# Designing a minibinder against D-ribose pyranase

The target is D-ribose pyranase from Christensenella hongkongensis.

Target sequence: MKKTGIINKKLCEQLAGLGHTDCFLVCDAGFPVPRDAICIDLAIRFGEPGLTDCVDAILSEVIVEEVAIAEESLENNRILPDYVEKRFRNQRISTLPQKELAECGKNAKFIVRSGDVEPYSNILLTAASGVEKYRRGLVIEPD

Starting binder sequence: MSELEKIIRELLKNGVSEEEVKEILEYISPKFIIRMFKRKLKKSGGDEEKAREKVVEWLMKTLEHQRKRSQ

Co-folded model of the target and the binder:
């Protein structure tokens, strides 16, 4: 049995397979996941798990270099923009229209579906190499 | 003058070069920067100068992190 970290088998499998510049999407409960996408559906019920709970768990195990959120979330989501500002201190932060974010999601290596119900609760993440940050021995927060 | 232009001017006054400003704007979406300005403006009770100083501080820390990674 794993002592700590993510225990979801499909999620562990996909995270272990991430290479530098691979992208993946963590989405809200209502996001139209493409039929042919690899989808790890974590949603239990409305609001559970929240988007940021999913992202926090993922960032405890992988390093990302870029994040993208919808432009619409900037004014319509009371949580996600503030979360991004606090959590991603040395990553590229992009915004694009939700329709374009969804198009980028069609090329994501996999999609993680949360139960989040806040508007535009979708975040596209790009995997980093990140080897030097692991070597520091003190992984207080993901980089 | 737009708020983004005021933020850029403040960065320049704090010793950030024009080239480094271009790097910041490629690294962090301008729309995201303005959203953070609006948040800090609310937290400061409408004090635009204080809000801008907080945004500039945040952006300069981001630049420092990027420089350390590229070294």

All structures and binding changes here are computed predictions for each variant, not measurements.

1. The first round changes R to I at position 35, in the binder's third helix. R35 lies against target L74 and P81, hydrogen-bonds to the L74 backbone and forms a salt bridge with D82. This mutation is predicted to have a neutral influence on binding, so the starting design remains the running best. I35 touches target L74 and E75 but makes neither polar link. Binder R39 gains hydrogen bonds to the backbone of target N77 and R78, which may compensate.

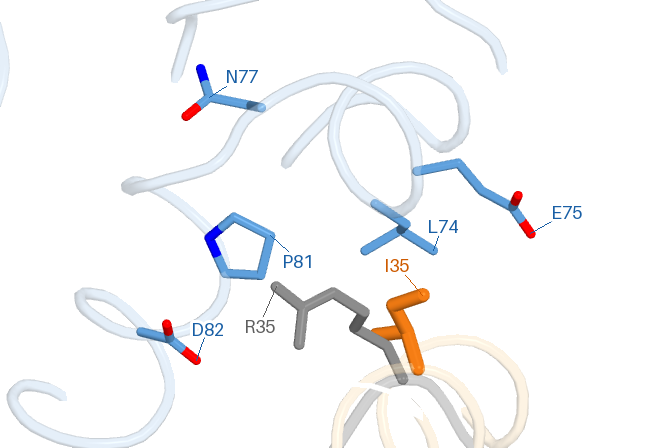
R to I at position 35 near target L74, E75, P81 and D82, with the old side chain gray, the new one orange and target residues blue. These views use one predicted model apiece and draw its polar contacts as dashes; the text counts only contacts that most of the models share.

2. Next comes F to H at position 32, in the same helix. F32 nestles among target I69, L74, P81, V84, E85, I93 and T95, a largely nonpolar patch. The predicted effect on binding is strongly detrimental, and F32 stays. The model cannot place this variant on the target reliably, so there are no new contacts to read. Histidine is smaller and more polar, and probably suits these greasy surroundings poorly.

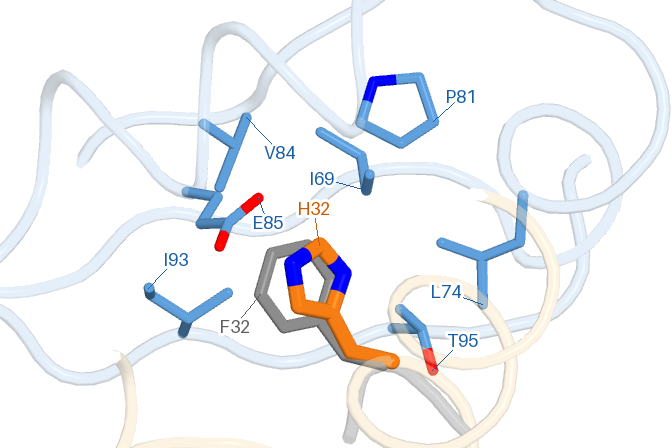
F to H at position 32, with target I69, L74, P81, V84 and I93.

3. Consider R to Y at position 39, further along that helix. R39 forms salt bridges with target D82 and E85, though it also sits near the like-charged K86. Relative to the running best, predicted affinity is sharply lowered, and the mutation is dropped. No dependable bound arrangement emerges. A likely cause is that an uncharged ring cannot pair with the two acidic side chains as arginine does.

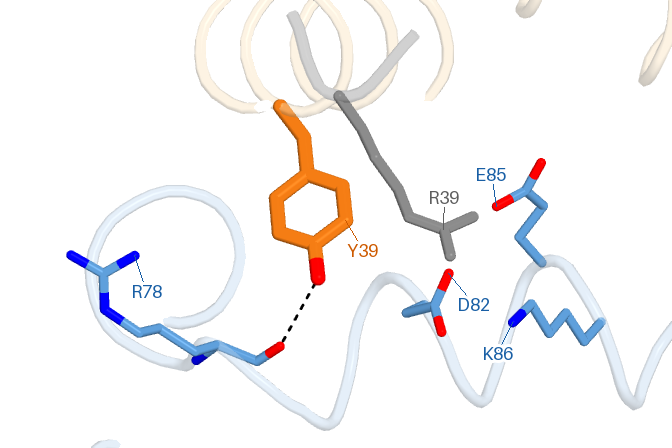
R to Y at position 39, with target D82, E85 and K86.

4. This round tries R to H at position 39, again replacing the partner of target D82 and E85. The mutation disfavors binding in the prediction, and R39 is retained. H39 still touches D82, but both salt bridges are gone. Histidine is short and mostly uncharged at neutral pH, so the two substitutions together suggest that this site needs positive charge with a long reach.

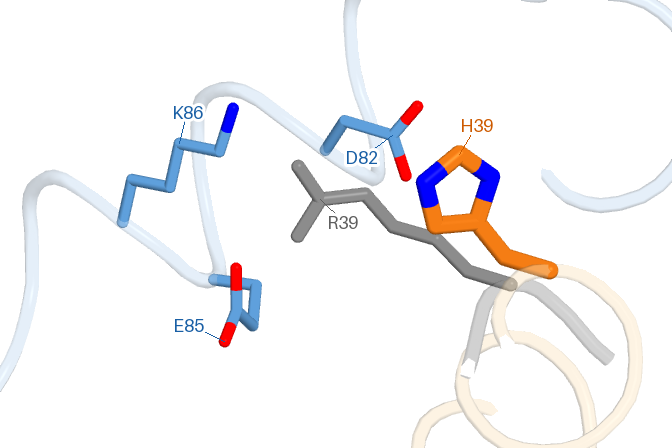
R to H at position 39, beside target D82, E85 and K86.

5. The mutation S to Q at position 29 falls in the loop before the binder's third helix. S29 makes a backbone-to-backbone hydrogen bond with target I93, rests against S94 and T95, and hydrogen-bonds to T95, all on a strand. The computed effect on binding is highly unfavorable, so S29 stays. Q29 keeps the hydrogen bonds and adds one to the T95 backbone, while its packing on T95 and that of binder F32 on target I69 disappear. These contacts hardly explain so large a drop, although the longer side chain may fit awkwardly against the strand.

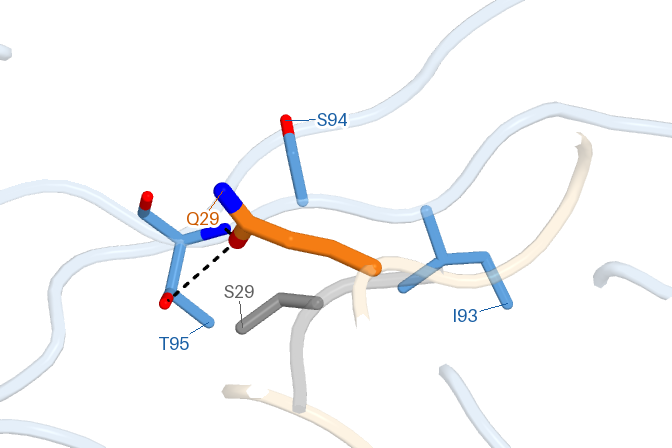
S to Q at position 29, with target I93, S94 and T95.

6. Take Y to M at position 27, in the binder's second helix. Y27 leans on target Q91 and R92, and its backbone hydrogen-bonds to that of I93. Predicted affinity is neither raised nor lowered to any clear degree, and the running best is unchanged. M27 keeps the backbone bond but loses the packing, and binder E26 loses its hydrogen bond to target R92. The main chain seems to matter more here than the ring.

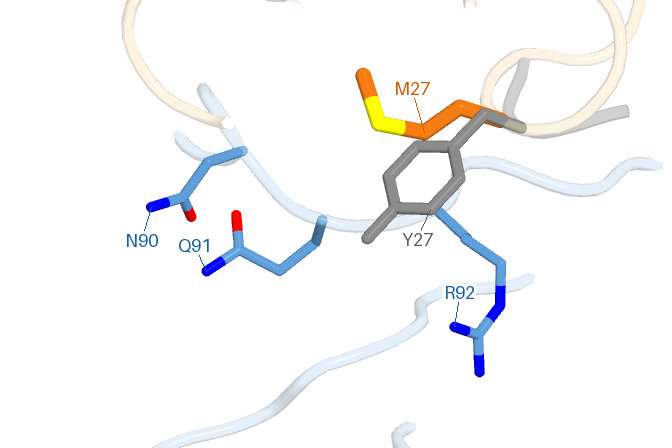
Y to M at position 27, near target N90, Q91 and R92.

7. The next mutation is R to V at position 69, near the end of the binder's fourth helix, where R69 hydrogen-bonds to the backbone of target N90. It has a neutral influence on modelled binding and is not adopted. V69 only grazes N90, which suggests that the hydrogen bond contributes little.

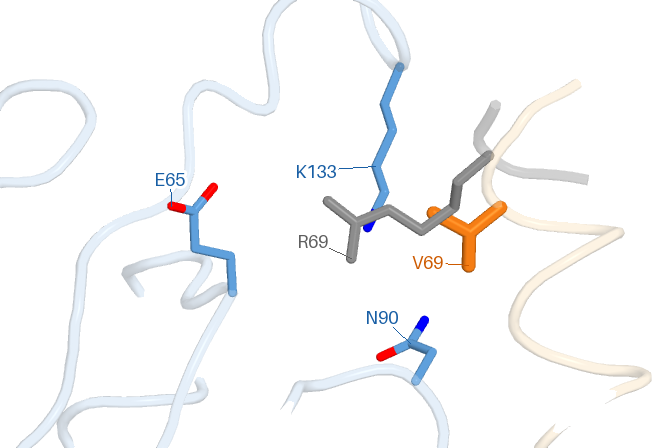
R to V at position 69, with target E65, N90 and K133.

8. Back in the binder's third helix, this round makes M to L at position 36. M36 rests on target P81 and E85. The predicted effect on binding is favorable, and L36 enters the running best. Of those two residues, leucine touches only E85. Elsewhere, binder I28 now meets target I93, binder W58 hydrogen-bonds to the backbone of target E85, and binder R39 is no longer close to target K86. The shorter, branched side chain may let its neighbors settle more snugly.

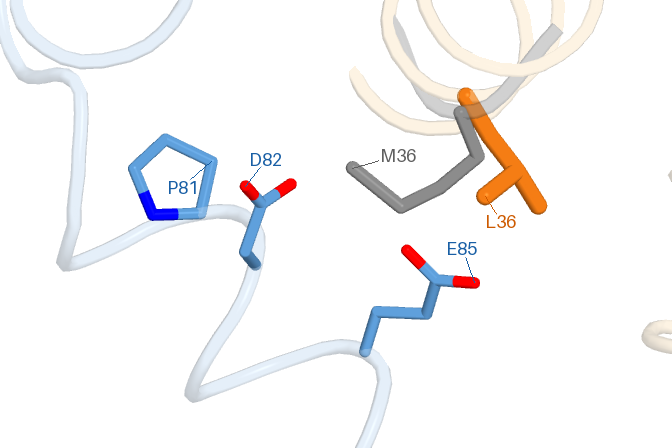
M to L at position 36, with target P81, D82 and E85.

9. Consider H to E at position 65, in the binder's fourth helix. In the running best, H65 touches R89 and N90 in a target loop. Predicted affinity is essentially unchanged, and the mutation is set aside. E65 of the binder touches R89 but no longer N90. It forms no salt bridge with R89, which may be why the opposite charge brings no benefit.

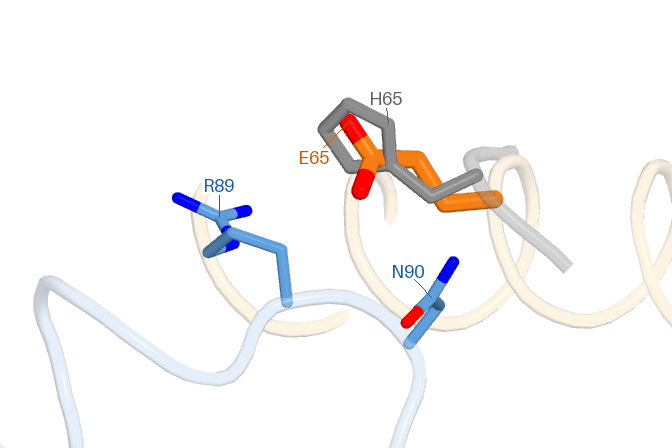
H to E at position 65, beside target R89 and N90.

10. This round tests F to M at position 32, where the ring now contacts target I69, P81, V84, E85 and I93. The mutation is predicted to disfavor binding strongly, so F32 remains. The variant has no convincing placement on the target. Methionine is nonpolar, so hydrophobicity alone appears insufficient, and the flat, rigid shape of phenylalanine probably matters too.

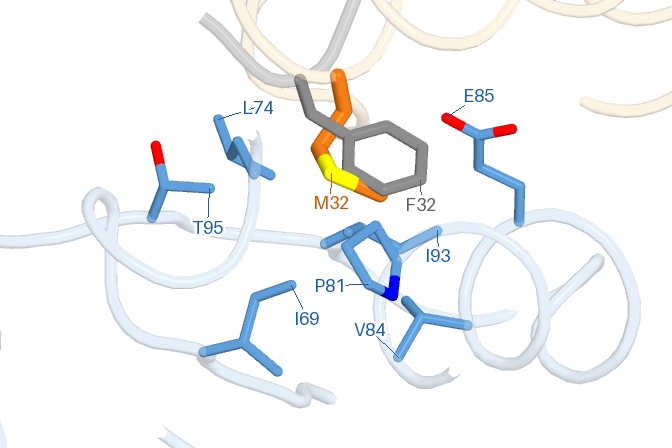
F to M at position 32, with target I69, P81, V84, E85 and I93.

11. Next is R to T at position 69, replacing the side chain that hydrogen-bonds to the backbone of target N90. The computed effect on binding is neutral, and R69 stays. T69 makes no lasting contact with the target, and binder F32 loses touch with target I69. As with valine, the result suggests that little depends on this end of the helix.

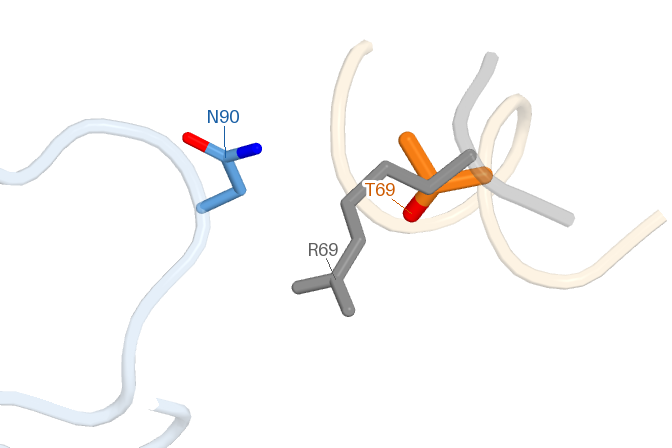
R to T at position 69, near target N90.

12. Now consider H to N at position 65, where histidine lies against target R89 and N90. Relative to the running best, predicted affinity is raised, and N65 is carried forward alongside L36. Asparagine keeps the N90 contact and gains a hydrogen bond to the R89 backbone, though binder F32 no longer touches target I69. The amide can donate a hydrogen to a backbone carbonyl, which glutamate's carboxylate cannot, and that plausibly explains the difference between them.

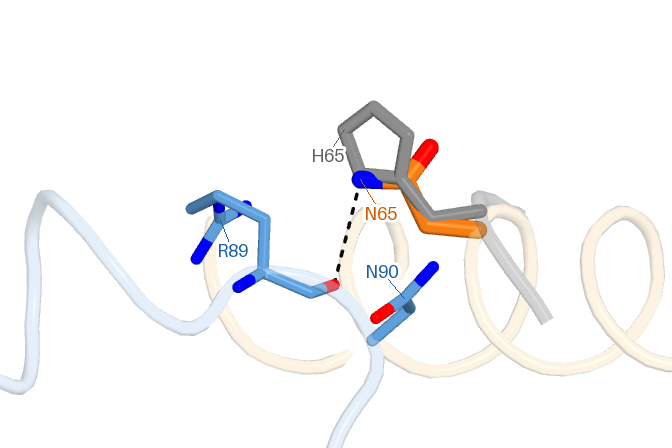
H to N at position 65, with target R89 and N90.

13. The mutation F to W at position 32 enlarges the ring that sits against target P81, V84, E85 and I93. It strongly disfavors binding in the model and is discarded. W32 keeps these contacts and also reaches target I69 and L74, while binder T62 loses a hydrogen bond to target R89. Touching more residues need not mean fitting better, and the bulkier ring may shift the binder's seating.

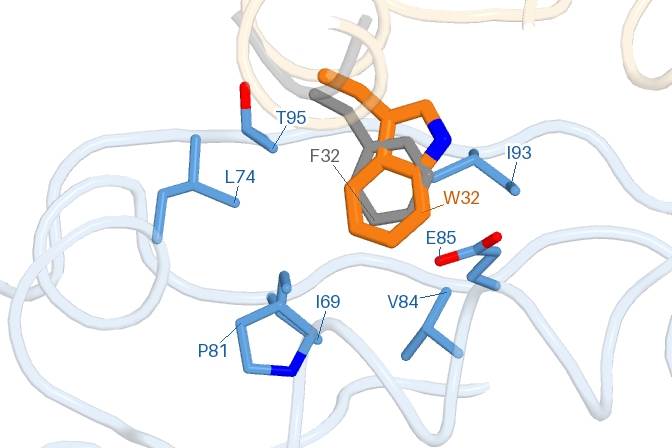
F to W at position 32, among target I69, L74, P81, V84 and I93.

14. This round makes R to Y at position 69. Here R69 both touches target N90 and hydrogen-bonds to its backbone. The predicted effect on binding is neutral, leaving the running best as it is. Y69 trades the hydrogen bond for packing against target I63 and still touches N90. Small, polar and aromatic replacements all fare alike, so the position appears tolerant.

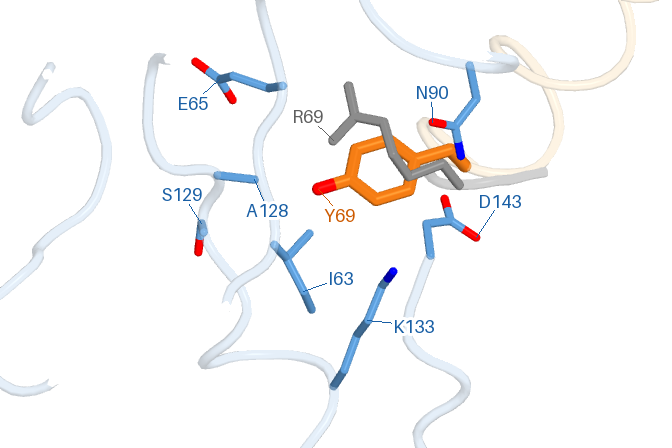
R to Y at position 69, with target I63, E65 and N90.

15. Consider Y to N at position 27. In the running best, Y27 rests on target R92 and pairs its backbone with that of I93. Predicted affinity rises, and N27 joins L36 and N65. Asparagine preserves both contacts, while binder E26 loses its hydrogen bond to target R92. The contacts do not account for the gain. A small polar residue may simply sit more comfortably beside this strand than tyrosine or methionine.

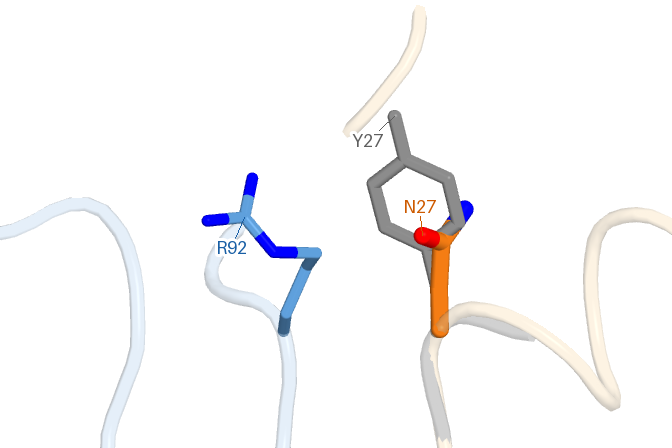
Y to N at position 27, beside target R92.

16. The next round makes F to L at position 32, again replacing the ring against target P81, V84, E85 and I93. This mutation is predicted to disfavor binding heavily, and F32 is kept. L32 reaches only P81 and I93. Binder I28 also loses contact with target I93, binder W58 with target R89, and binder R35 gives up its salt bridge to target D82. Leucine probably underfills the site, loosening the surrounding interface.

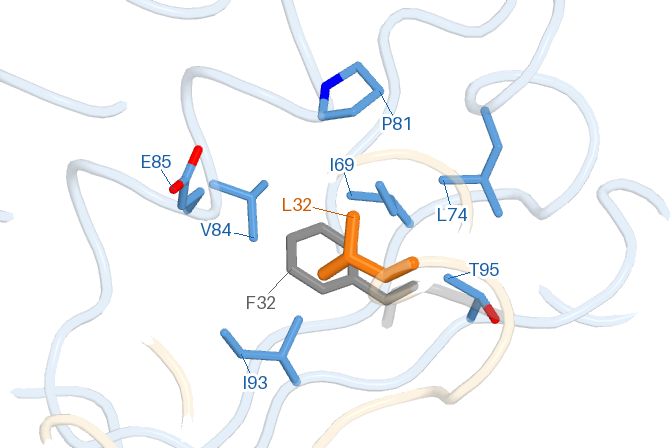
F to L at position 32, with target P81, V84, E85 and I93.

17. This round tries Q to L at position 66, in the binder's fourth helix. Q66 touches target N90 and hydrogen-bonds to the Q91 backbone. The modelled effect on binding is neutral, so Q66 stays. L66 lies against both N90 and Q91, and binder N65 gains packing on target R89. The added packing may offset the lost hydrogen bond.

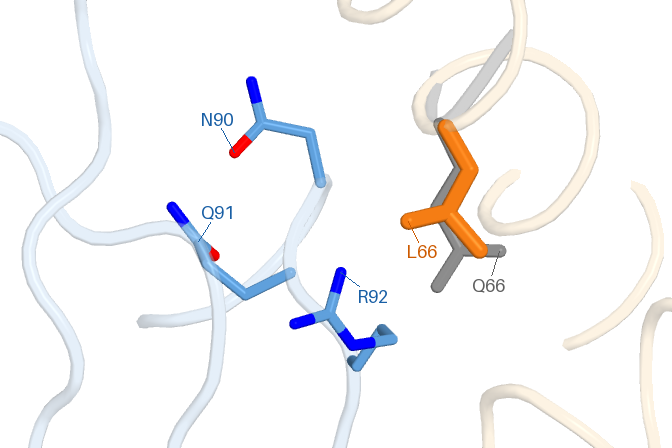
Q to L at position 66, near target N90, Q91 and R92.

The best design overall carries M to L at position 36, H to N at position 65 and Y to N at position 27. It is predicted to bind far better than the starting design, with a confidently modelled interface.

Final binder sequence: MSELEKIIRELLKNGVSEEEVKEILENISPKFIIRLFKRKLKKSGGDEEKAREKVVEWLMKTLENQRKRSQ

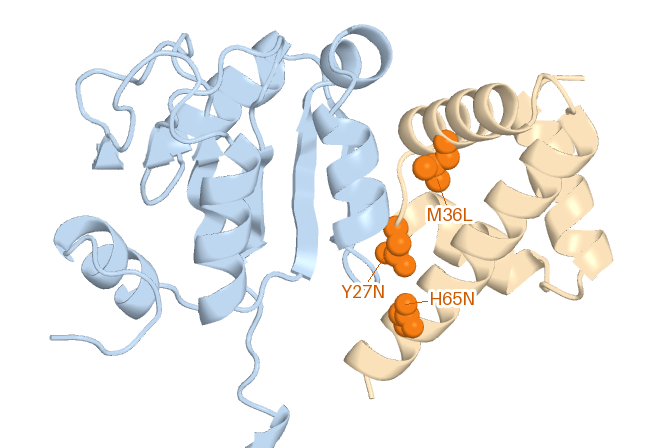
The final complex, with the target pale blue, the binder pale orange and the side chains that differ from the start shown as orange spheres.

Against this target, the predictions favor phenylalanine at binder position 32, seated against target P81, V84, E85 and I93. Smaller, larger, more flexible and more polar replacements all fare much worse. They also favor arginine at binder position 39, facing target D82, and disfavor tyrosine or histidine there. Binder K31, K38 and K40 pair with target E71, E75 and E85, although their importance is untested. Charge is not essential everywhere, since position 35 accepts isoleucine.

Along the target strand from R92 to T95, the predictions favor a binder that pairs its backbone with I93, with asparagine at position 27 and serine at position 29, where the longer glutamine should be avoided. Leucine is preferred to methionine at binder position 36, against target E85. At binder position 65, the preference is for asparagine, whose neutral amide can bond to the backbone of target R89. Binder positions 66 and 69 tolerate every replacement tried, but none offers a predicted gain.